The binder, a nanobody, covered a surface of a bacterial cupin domain-containing protein formed mainly by two loops. One offered a largely nonpolar run of proline, alanine and phenylalanine, while the other was rich in histidines and hydrogen-bonding groups.

Target sequence: MSASIFTHLDDNHPGPWNPHPAFTGVSLKATLCGADTNNAFSAHLVRIDPGCVIGMHTHETQCELHEVAEGSGQCVLAGEVLDYAPGVSAVMPVGAAHEVRAGKNGLKILAKFVPPLV

Starting nanobody: QVQLVESGGGSVQAGGSLRLSCAASGYTSSIIIMGWFRQAPGKEREGVAALLKALNETYYADSVKGRFTVSLDNAKNTVYLQMNSLKPEDTALYYCAADEKTGRQNQLALDYDYWGQGTQVTVSA

The predicted pose of the binder on its target:
């Protein structure tokens, strides 16, 4: 992919929503891959339907940044519950188990992975 | 049409480490998740750890969290289980498994599509 700059890192970003292979009601859209960022990070839109959950999991090689764009919910990280609402930012350290629960209005999260996931 | 071959099992003293390997061959592009399971003598088979390939997401049984790490070498289609701080209760036949199903809620459930032959791990007190 050529080194281009996308003007929209939100729902208007071109490309498909892909369902999460394990968790019902969870979809992802890659917006920037490693090639776009000189292998520094990848970026993804994450949509969680109302009441749906990204179940407890770990990333053994990536640190992950969540930036809540829309909706409400909770993140469980290292046994602590963090309330998610627009403007909340949270870091999932490498190897830290976490789970994300969408509230009644769902959640939309801008996620970045360091190093890149894709 | 996926074949799984485990290696790396053996005997070790409590507190020691072992690394298991599982090489996958055949139509591996269809695999969604790979996992490690174990069966101790006289016990039911249980899930140990799993890795969801596309998103590099890992899952662990409570009994191994913080001690075991699952990882994937995508170029070699090989999944590893690094086992640290081993205990006698970790003694078991360890199986590699691979699954093509989506929508699974429990990544350590026993209904995986493909299974290896198993490799024995024995931990002495």

Numbering is sequential along each chain, without an antibody scheme. Initially, the binder's second complementarity-determining region (CDR2) bridged both target loops, His20–Thr24 and Met56–Gln62. CDR1 and CDR3 met target Pro21, and the framework reached target Glu60. Every structure and binding effect described here was computed, not measured. All substitutions were in the binder.

## Trial 1: positions 33 and 58

The pair p.Ile33Phe + p.Thr58Ser was predicted to boost binding and became the running best. In CDR1, Ile33 had made no steady contact, whereas Phe33 lay against target Pro21 and Ala22. In CDR2, Ser58 kept the backbone pairing with target Thr58 but lost threonine's other contacts with that residue and target Glu60. Binder Tyr59 also left target Met56. The new aromatic packing may have outweighed these losses.

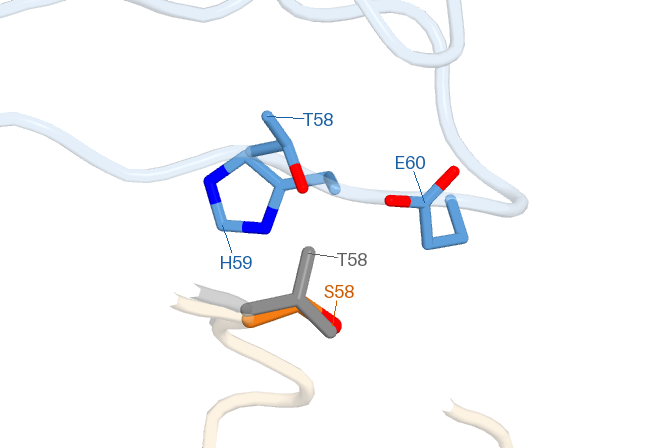
The p.Thr58Ser site, with the old side chain gray, the new one orange, and target Thr58, His59 and Glu60 blue. Here and below, any dashes link polar atoms that lie close in one sampled model; only those that persist from model to model count as bonds in the text.

## Trial 2: positions 55 and 59

With p.Leu55Pro + p.Tyr59Phe, predicted binding diminished sharply. These CDR2 residues had rested on the target, Leu55 on His20 and Leu28, and Tyr59 on Phe23 and His57. The variant could not be placed reliably, so its contacts were unknown. Proline may have distorted the loop, or the tyrosine hydroxyl may have mattered.

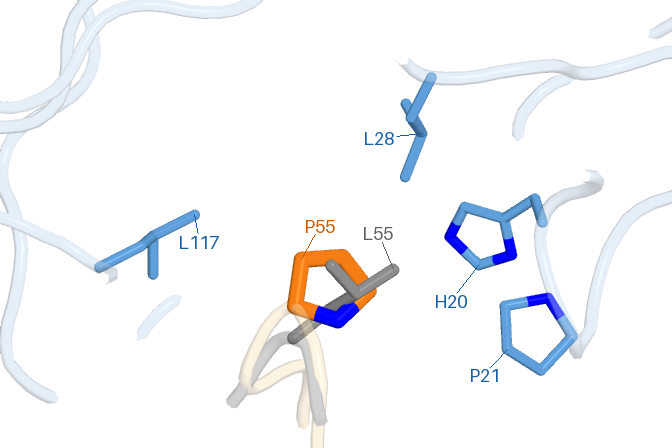
The p.Leu55Pro site beside target His20, Pro21, Leu28 and Leu117.

## Trial 3: positions 55 and 103

Combining p.Leu55Ser + p.Gly103Tyr was predicted to destabilize the complex greatly, leaving its geometry uncertain. Small, polar serine probably could not replace leucine against target His20 and Leu28. In CDR3, Gly103 had bonded backbone to backbone with target Pro21, a close approach that a bulky ring might obstruct.

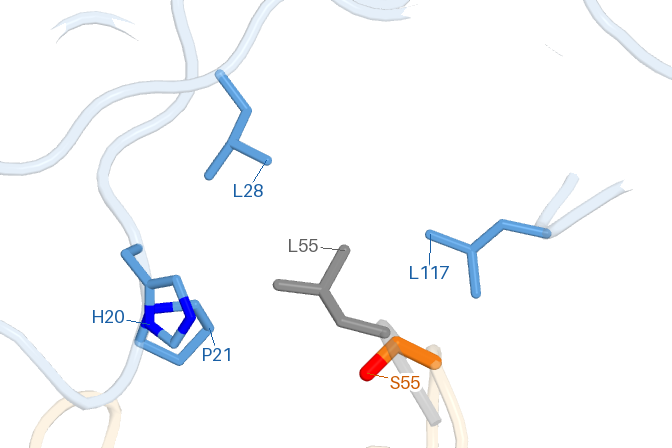
The p.Leu55Ser variant laid onto the earlier pose, near target His20 and Leu28.

## Trial 4: positions 33 and 57

The substitutions p.Phe33Tyr + p.Glu57Pro strongly diminished predicted binding, and no dependable arrangement emerged. Glu57 in CDR2 had hydrogen-bonded to target His20 and lain against target His57 and His59. Proline's side chain cannot form that bond, while binder Tyr33 would have brought a hydroxyl toward the target's nonpolar Pro21 and Ala22.

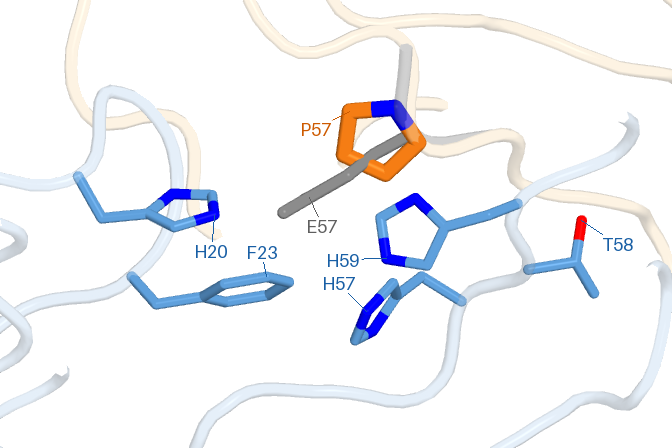
The p.Glu57Pro variant overlaid on the earlier pose, with target His20, His57 and His59.

## Trial 5: positions 57 and 59

Together, p.Glu57Asp + p.Tyr59Phe were predicted to destabilize the complex severely. Both were conservative, yet the binder had no convincing placement. Aspartate kept the charge but may have been too short to reach target His20. Phenylalanine kept the ring that had met target Phe23 and His57, but the cost of removing its hydroxyl again could not be isolated.

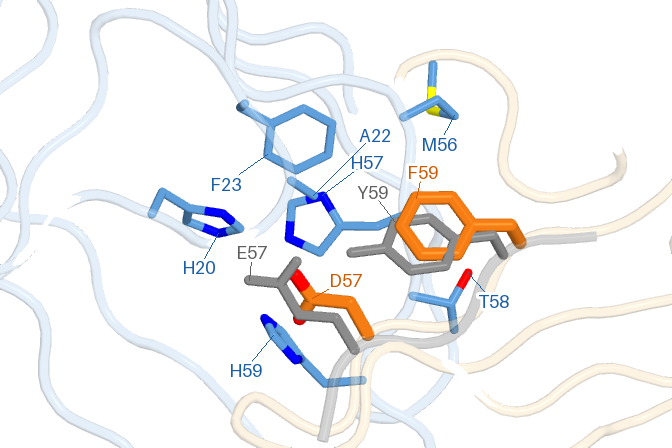
The p.Glu57Asp + p.Tyr59Phe sites with target His20, Phe23, His57 and His59.

## Trial 6: positions 103 and 105

In CDR3, p.Gly103Leu + p.Gln105Glu was predicted to stabilize the complex and was carried forward. Leu103 exchanged glycine's backbone bond to target Pro21 for packing against target Pro21 and Ala22, plausible partners for a nonpolar side chain. Glu105 hydrogen-bonded to target Thr24, as glutamine had. Elsewhere, binder Tyr60 stopped packing against target Glu60.

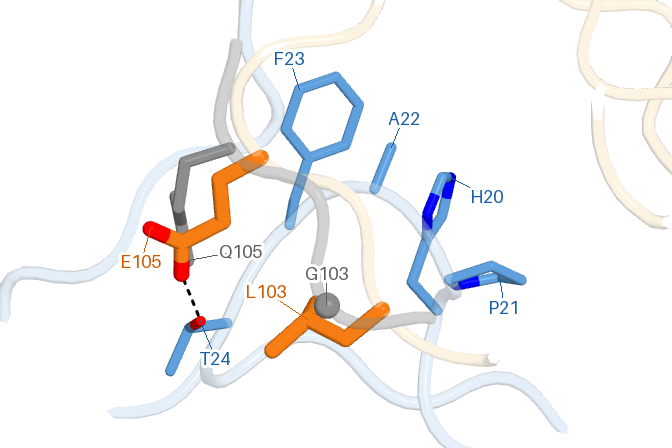
The p.Gly103Leu + p.Gln105Glu sites along target His20–Thr24.

## Trial 7: positions 102 and 103

Predicted binding diminished steeply with p.Thr102Phe + p.Leu103Ser, and the new contacts could not be assigned. Binder Thr102 had only grazed target Pro21, but there may have been no room for a ring. Serine also removed the hydrocarbon with which binder Leu103 had covered target Pro21 and Ala22.

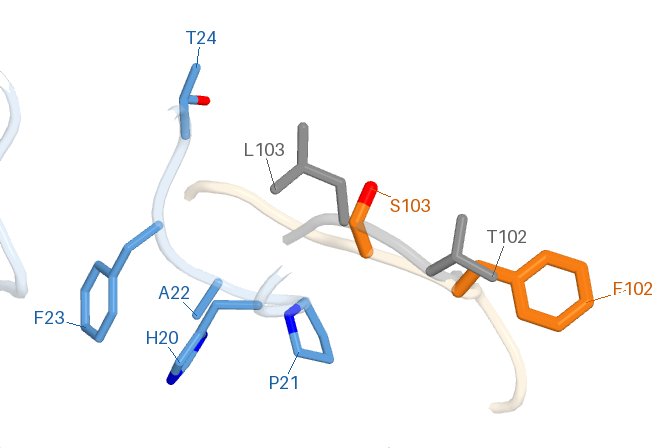
The p.Thr102Phe + p.Leu103Ser sites beside target His20–Thr24.

## Trial 8: positions 59 and 105

The pair p.Tyr59Asn + p.Glu105Gln was predicted to diminish binding greatly and gave no trustworthy structure. Binder Gln105 had already bonded to target Thr24 in an earlier running best. Losing the aromatic ring against target Phe23 and His57 therefore seemed the likelier cause, though it was not tested alone.

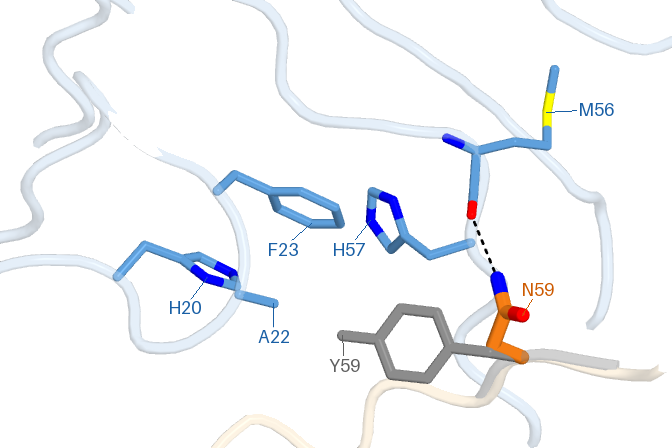
The p.Tyr59Asn site with target Phe23, Met56 and His57.

## Trial 9: positions 104 and 109

Introducing p.Arg104Lys + p.Ala109Gly was predicted to boost binding, and both CDR3 substitutions joined the running best. Lys104 retained arginine's backbone hydrogen bond to target Pro21, while neither residue at binder position 109 touched the target steadily. The contacts did not explain the gain.

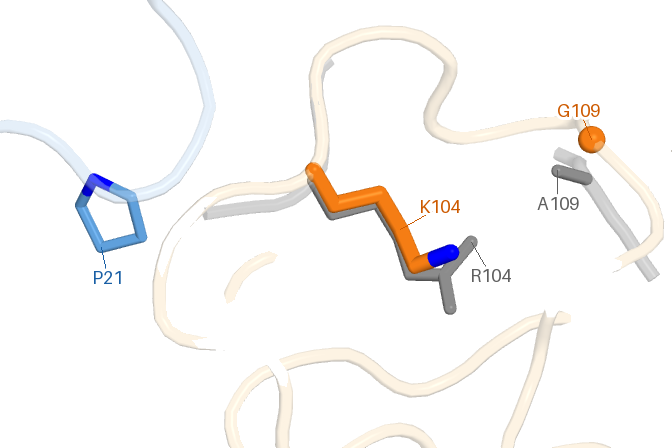
The p.Arg104Lys + p.Ala109Gly sites with target Pro21.

## Trial 10: positions 58 and 59

The modelled complex was greatly destabilized by p.Ser58Gly + p.Tyr59Asp, and the binder's position became unclear. Glycine may have loosened the CDR2 backbone that paired with target Thr58. Aspartate offered a small, charged group where a broad ring had met target Phe23 and His57.

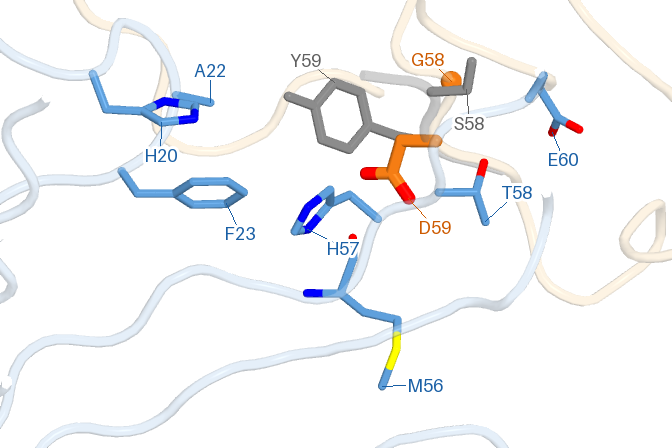
The p.Ser58Gly + p.Tyr59Asp variant laid onto the earlier pose, with target Phe23, His57 and Thr58.

## Trial 11: positions 33 and 103

The combination p.Phe33Tyr + p.Leu103Glu was predicted to diminish binding sharply. Binder Phe33 had packed against target Pro21 and Ala22, while binder Leu103 by now only skimmed that loop. No reliable model emerged, but both substitutions added polar groups that might be costly to bury there.

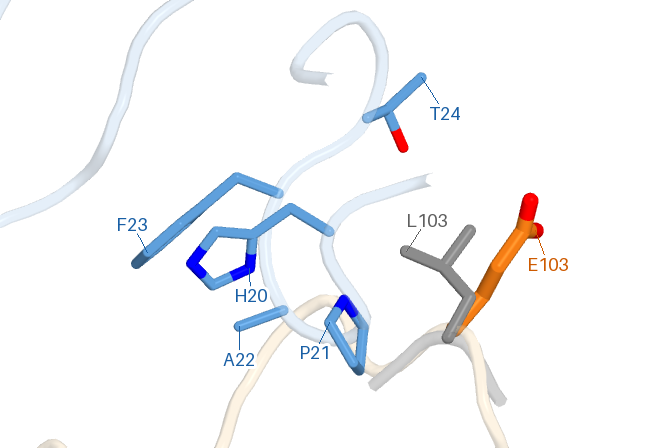
The p.Leu103Glu variant superimposed on the earlier pose, beside target His20–Thr24.

## Trial 12: positions 32 and 103

With p.Ile32Leu + p.Leu103Pro, the predicted complex was stabilized, giving a new running best. Leu32 in CDR1 lost isoleucine's contact with target Pro21, and Pro103, like leucine, touched the target only lightly. The gains lay nearby: binder Thr102 now packed against target Pro21 and bonded to its backbone, and binder Glu105 paired backbones with target Ala22, which binder Gln107 released. Proline may have held CDR3 in a shape that suited its neighbours.

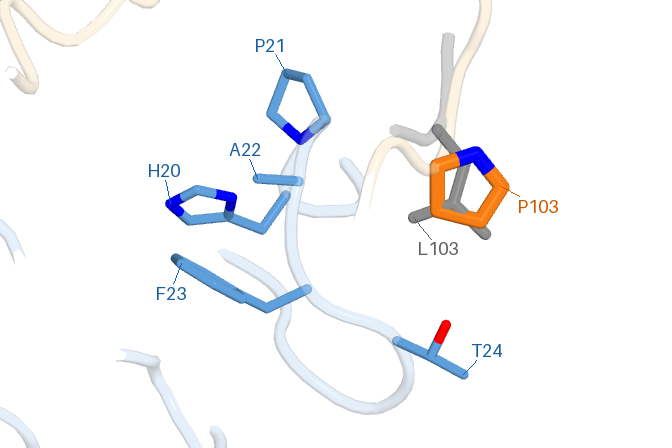
The p.Leu103Pro site near target Pro21, Ala22 and Thr24.

## Trial 13: positions 33 and 56

The substitutions p.Phe33Val + p.Asn56Lys were predicted to destabilize the complex strongly. The smaller Val33 lost steady contact with target Pro21 and Ala22. In CDR2, Lys56 kept a backbone bond to target His59 and reached target Leu117, but gave up asparagine's hydrogen bonds to target Thr61 and Gln62. Binder Leu55 also traded target Leu28 for Pro21, and CDR3 lost bonds to the target backbone, suggesting a wider disturbance.

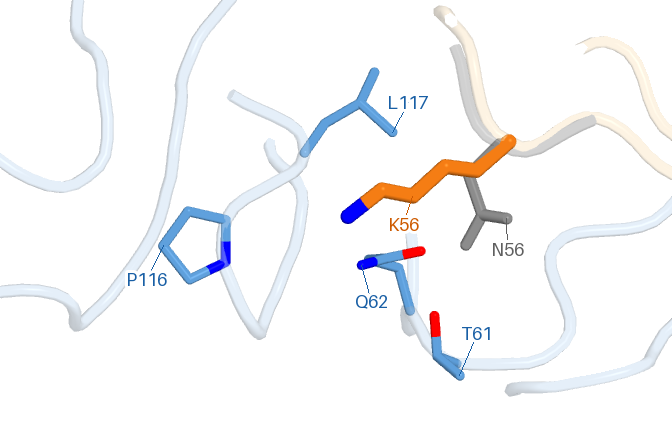
The p.Asn56Lys site with target Thr61, Gln62 and Leu117.

## Trial 14: positions 58 and 105

Applying p.Ser58Thr + p.Glu105Asp greatly diminished predicted binding. Binder Thr58 recovered its original contacts with target Thr58 and Glu60. Binder Asp105 still bonded to target Thr24 but lost glutamate's bonds to the backbones of target Ala22 and Thr24. The shorter side chain may have pulled CDR3 out of alignment, despite carrying the same charge.

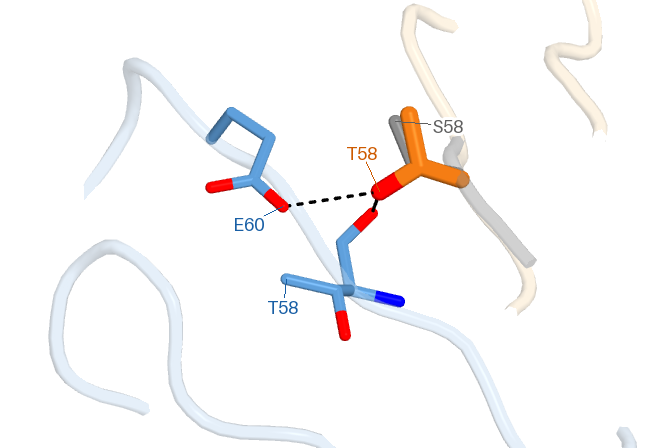
The p.Ser58Thr site facing target Thr58 and Glu60.

## Trial 15: positions 57 and 59

A large predicted destabilization followed p.Glu57Leu + p.Tyr59Leu, with no credible placement of the binder. Leucine could neither reproduce glutamate's hydrogen bond to target His20 nor offer a flat ring to target Phe23 and His57. Hydrophobicity alone appeared insufficient here.

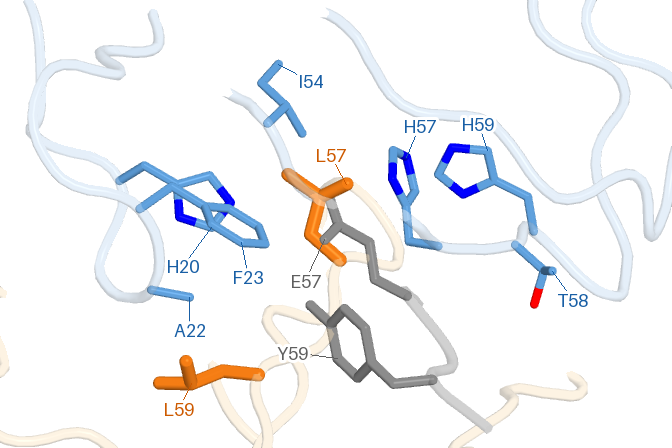
The p.Glu57Leu + p.Tyr59Leu sites with target His20, Phe23, His57 and His59.

## Trial 16: positions 55 and 105

The pair p.Leu55Gln + p.Glu105Ile was predicted to diminish binding severely. Binder Gln55 stayed against target Leu28 but exchanged target His20 for Pro21. Binder Ile105 merely brushed target Ala22 and Thr24, where glutamate had formed hydrogen bonds. New packing between binder Gln107 and target Ala22 apparently did not compensate.

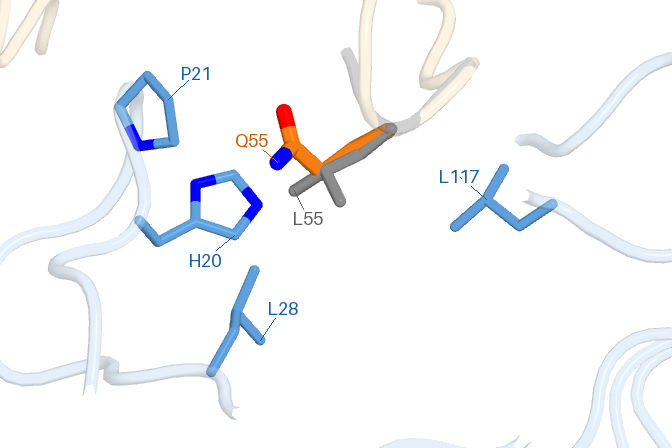
The p.Leu55Gln site among target His20, Pro21 and Leu28.

## Trial 17: positions 32 and 57

Together, p.Leu32Gln + p.Glu57Gln were predicted to destabilize the complex greatly. Binder Gln32 grazed target Pro21, where leucine had made no steady contact. Binder Gln57 kept glutamate's contacts and added a hydrogen bond to target His57. Binder Gln107 reached target Phe23, while binder Thr102 lost its bond to target Pro21. These changes hardly explained so large a decline, although the negative charge may have mattered among the target's histidines.

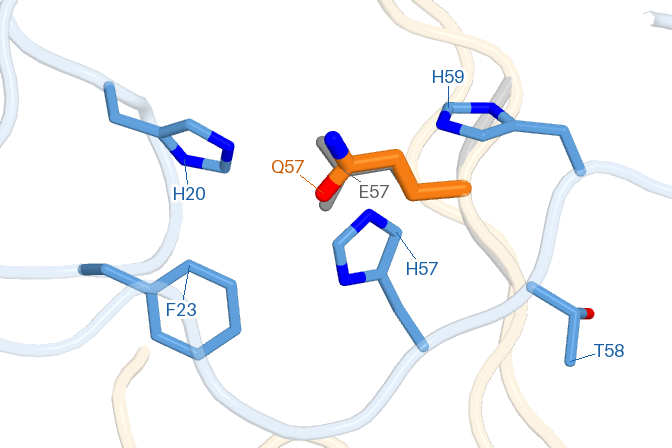
The p.Glu57Gln site with target His20, His57 and His59.

## Trial 18: positions 55 and 57

With p.Leu55Ile + p.Glu57Arg, predicted binding diminished drastically, and the interface could not be modelled with confidence. Isoleucine's different branching may have fitted poorly against target His20 and Leu28, while arginine added bulk and reversed the charge beside the target's histidines.

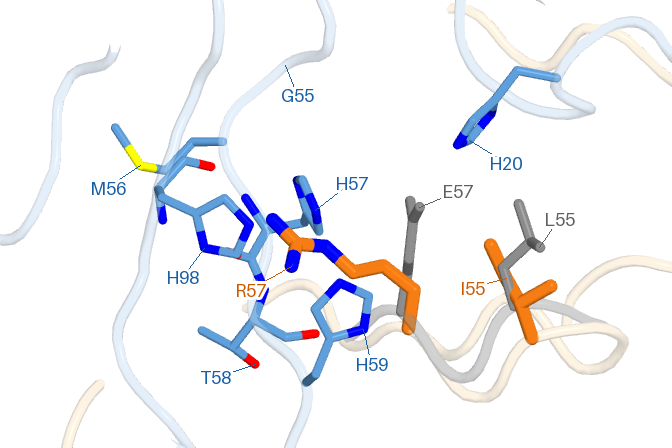
The p.Leu55Ile + p.Glu57Arg variant laid onto the earlier pose, with target His20, His57 and His59.

## The final design and the target's preferences

The overall best came from trial 12 and was predicted to bind far better than the start. It carried p.Ile32Leu + p.Ile33Phe + p.Thr58Ser + p.Gly103Pro + p.Arg104Lys + p.Gln105Glu + p.Ala109Gly.

Final nanobody: QVQLVESGGGSVQAGGSLRLSCAASGYTSSILFMGWFRQAPGKEREGVAALLKALNESYYADSVKGRFTVSLDNAKNTVYLQMNSLKPEDTALYYCAADEKTPKENQLGLDYDYWGQGTQVTVSA

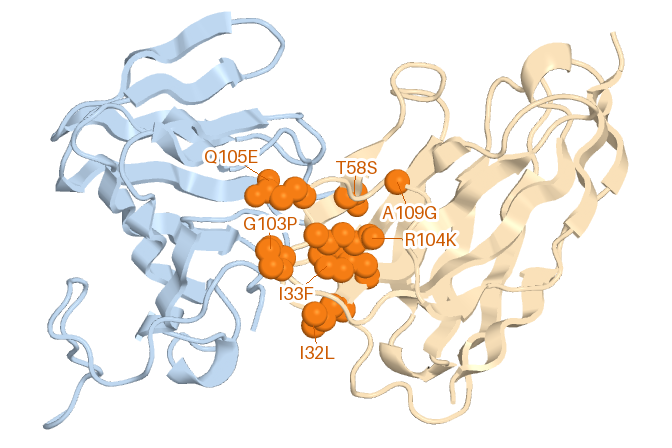
The whole final complex, with the target pale blue, the binder pale orange and side chains differing from the start as orange spheres.

Because substitutions came in pairs, individual preferences remained inferences. In CDR2, the predictions favored keeping nonpolar Leu55 against target His20 and Leu28, the Asn56 amide by target Thr61 and Gln62, acidic Glu57 among the target's histidines, and aromatic Tyr59 against target Phe23 and His57. Binder Ser58 supplied backbone pairing, and framework Tyr60 and Thr69 met target Glu60.

Around target Pro21–Thr24, the predictions favored nonpolar packing from binder Phe33, supported by Leu52, and a CDR3 with proline at 103, bonds to the target backbone from Thr102 and Lys104, and the reach of glutamate at 105. They disfavored variants that put proline in CDR2, added polarity at binder positions 33 or 103, or replaced binder Leu55, Asn56, Glu57, Tyr59 or Glu105, often even with a close chemical relative.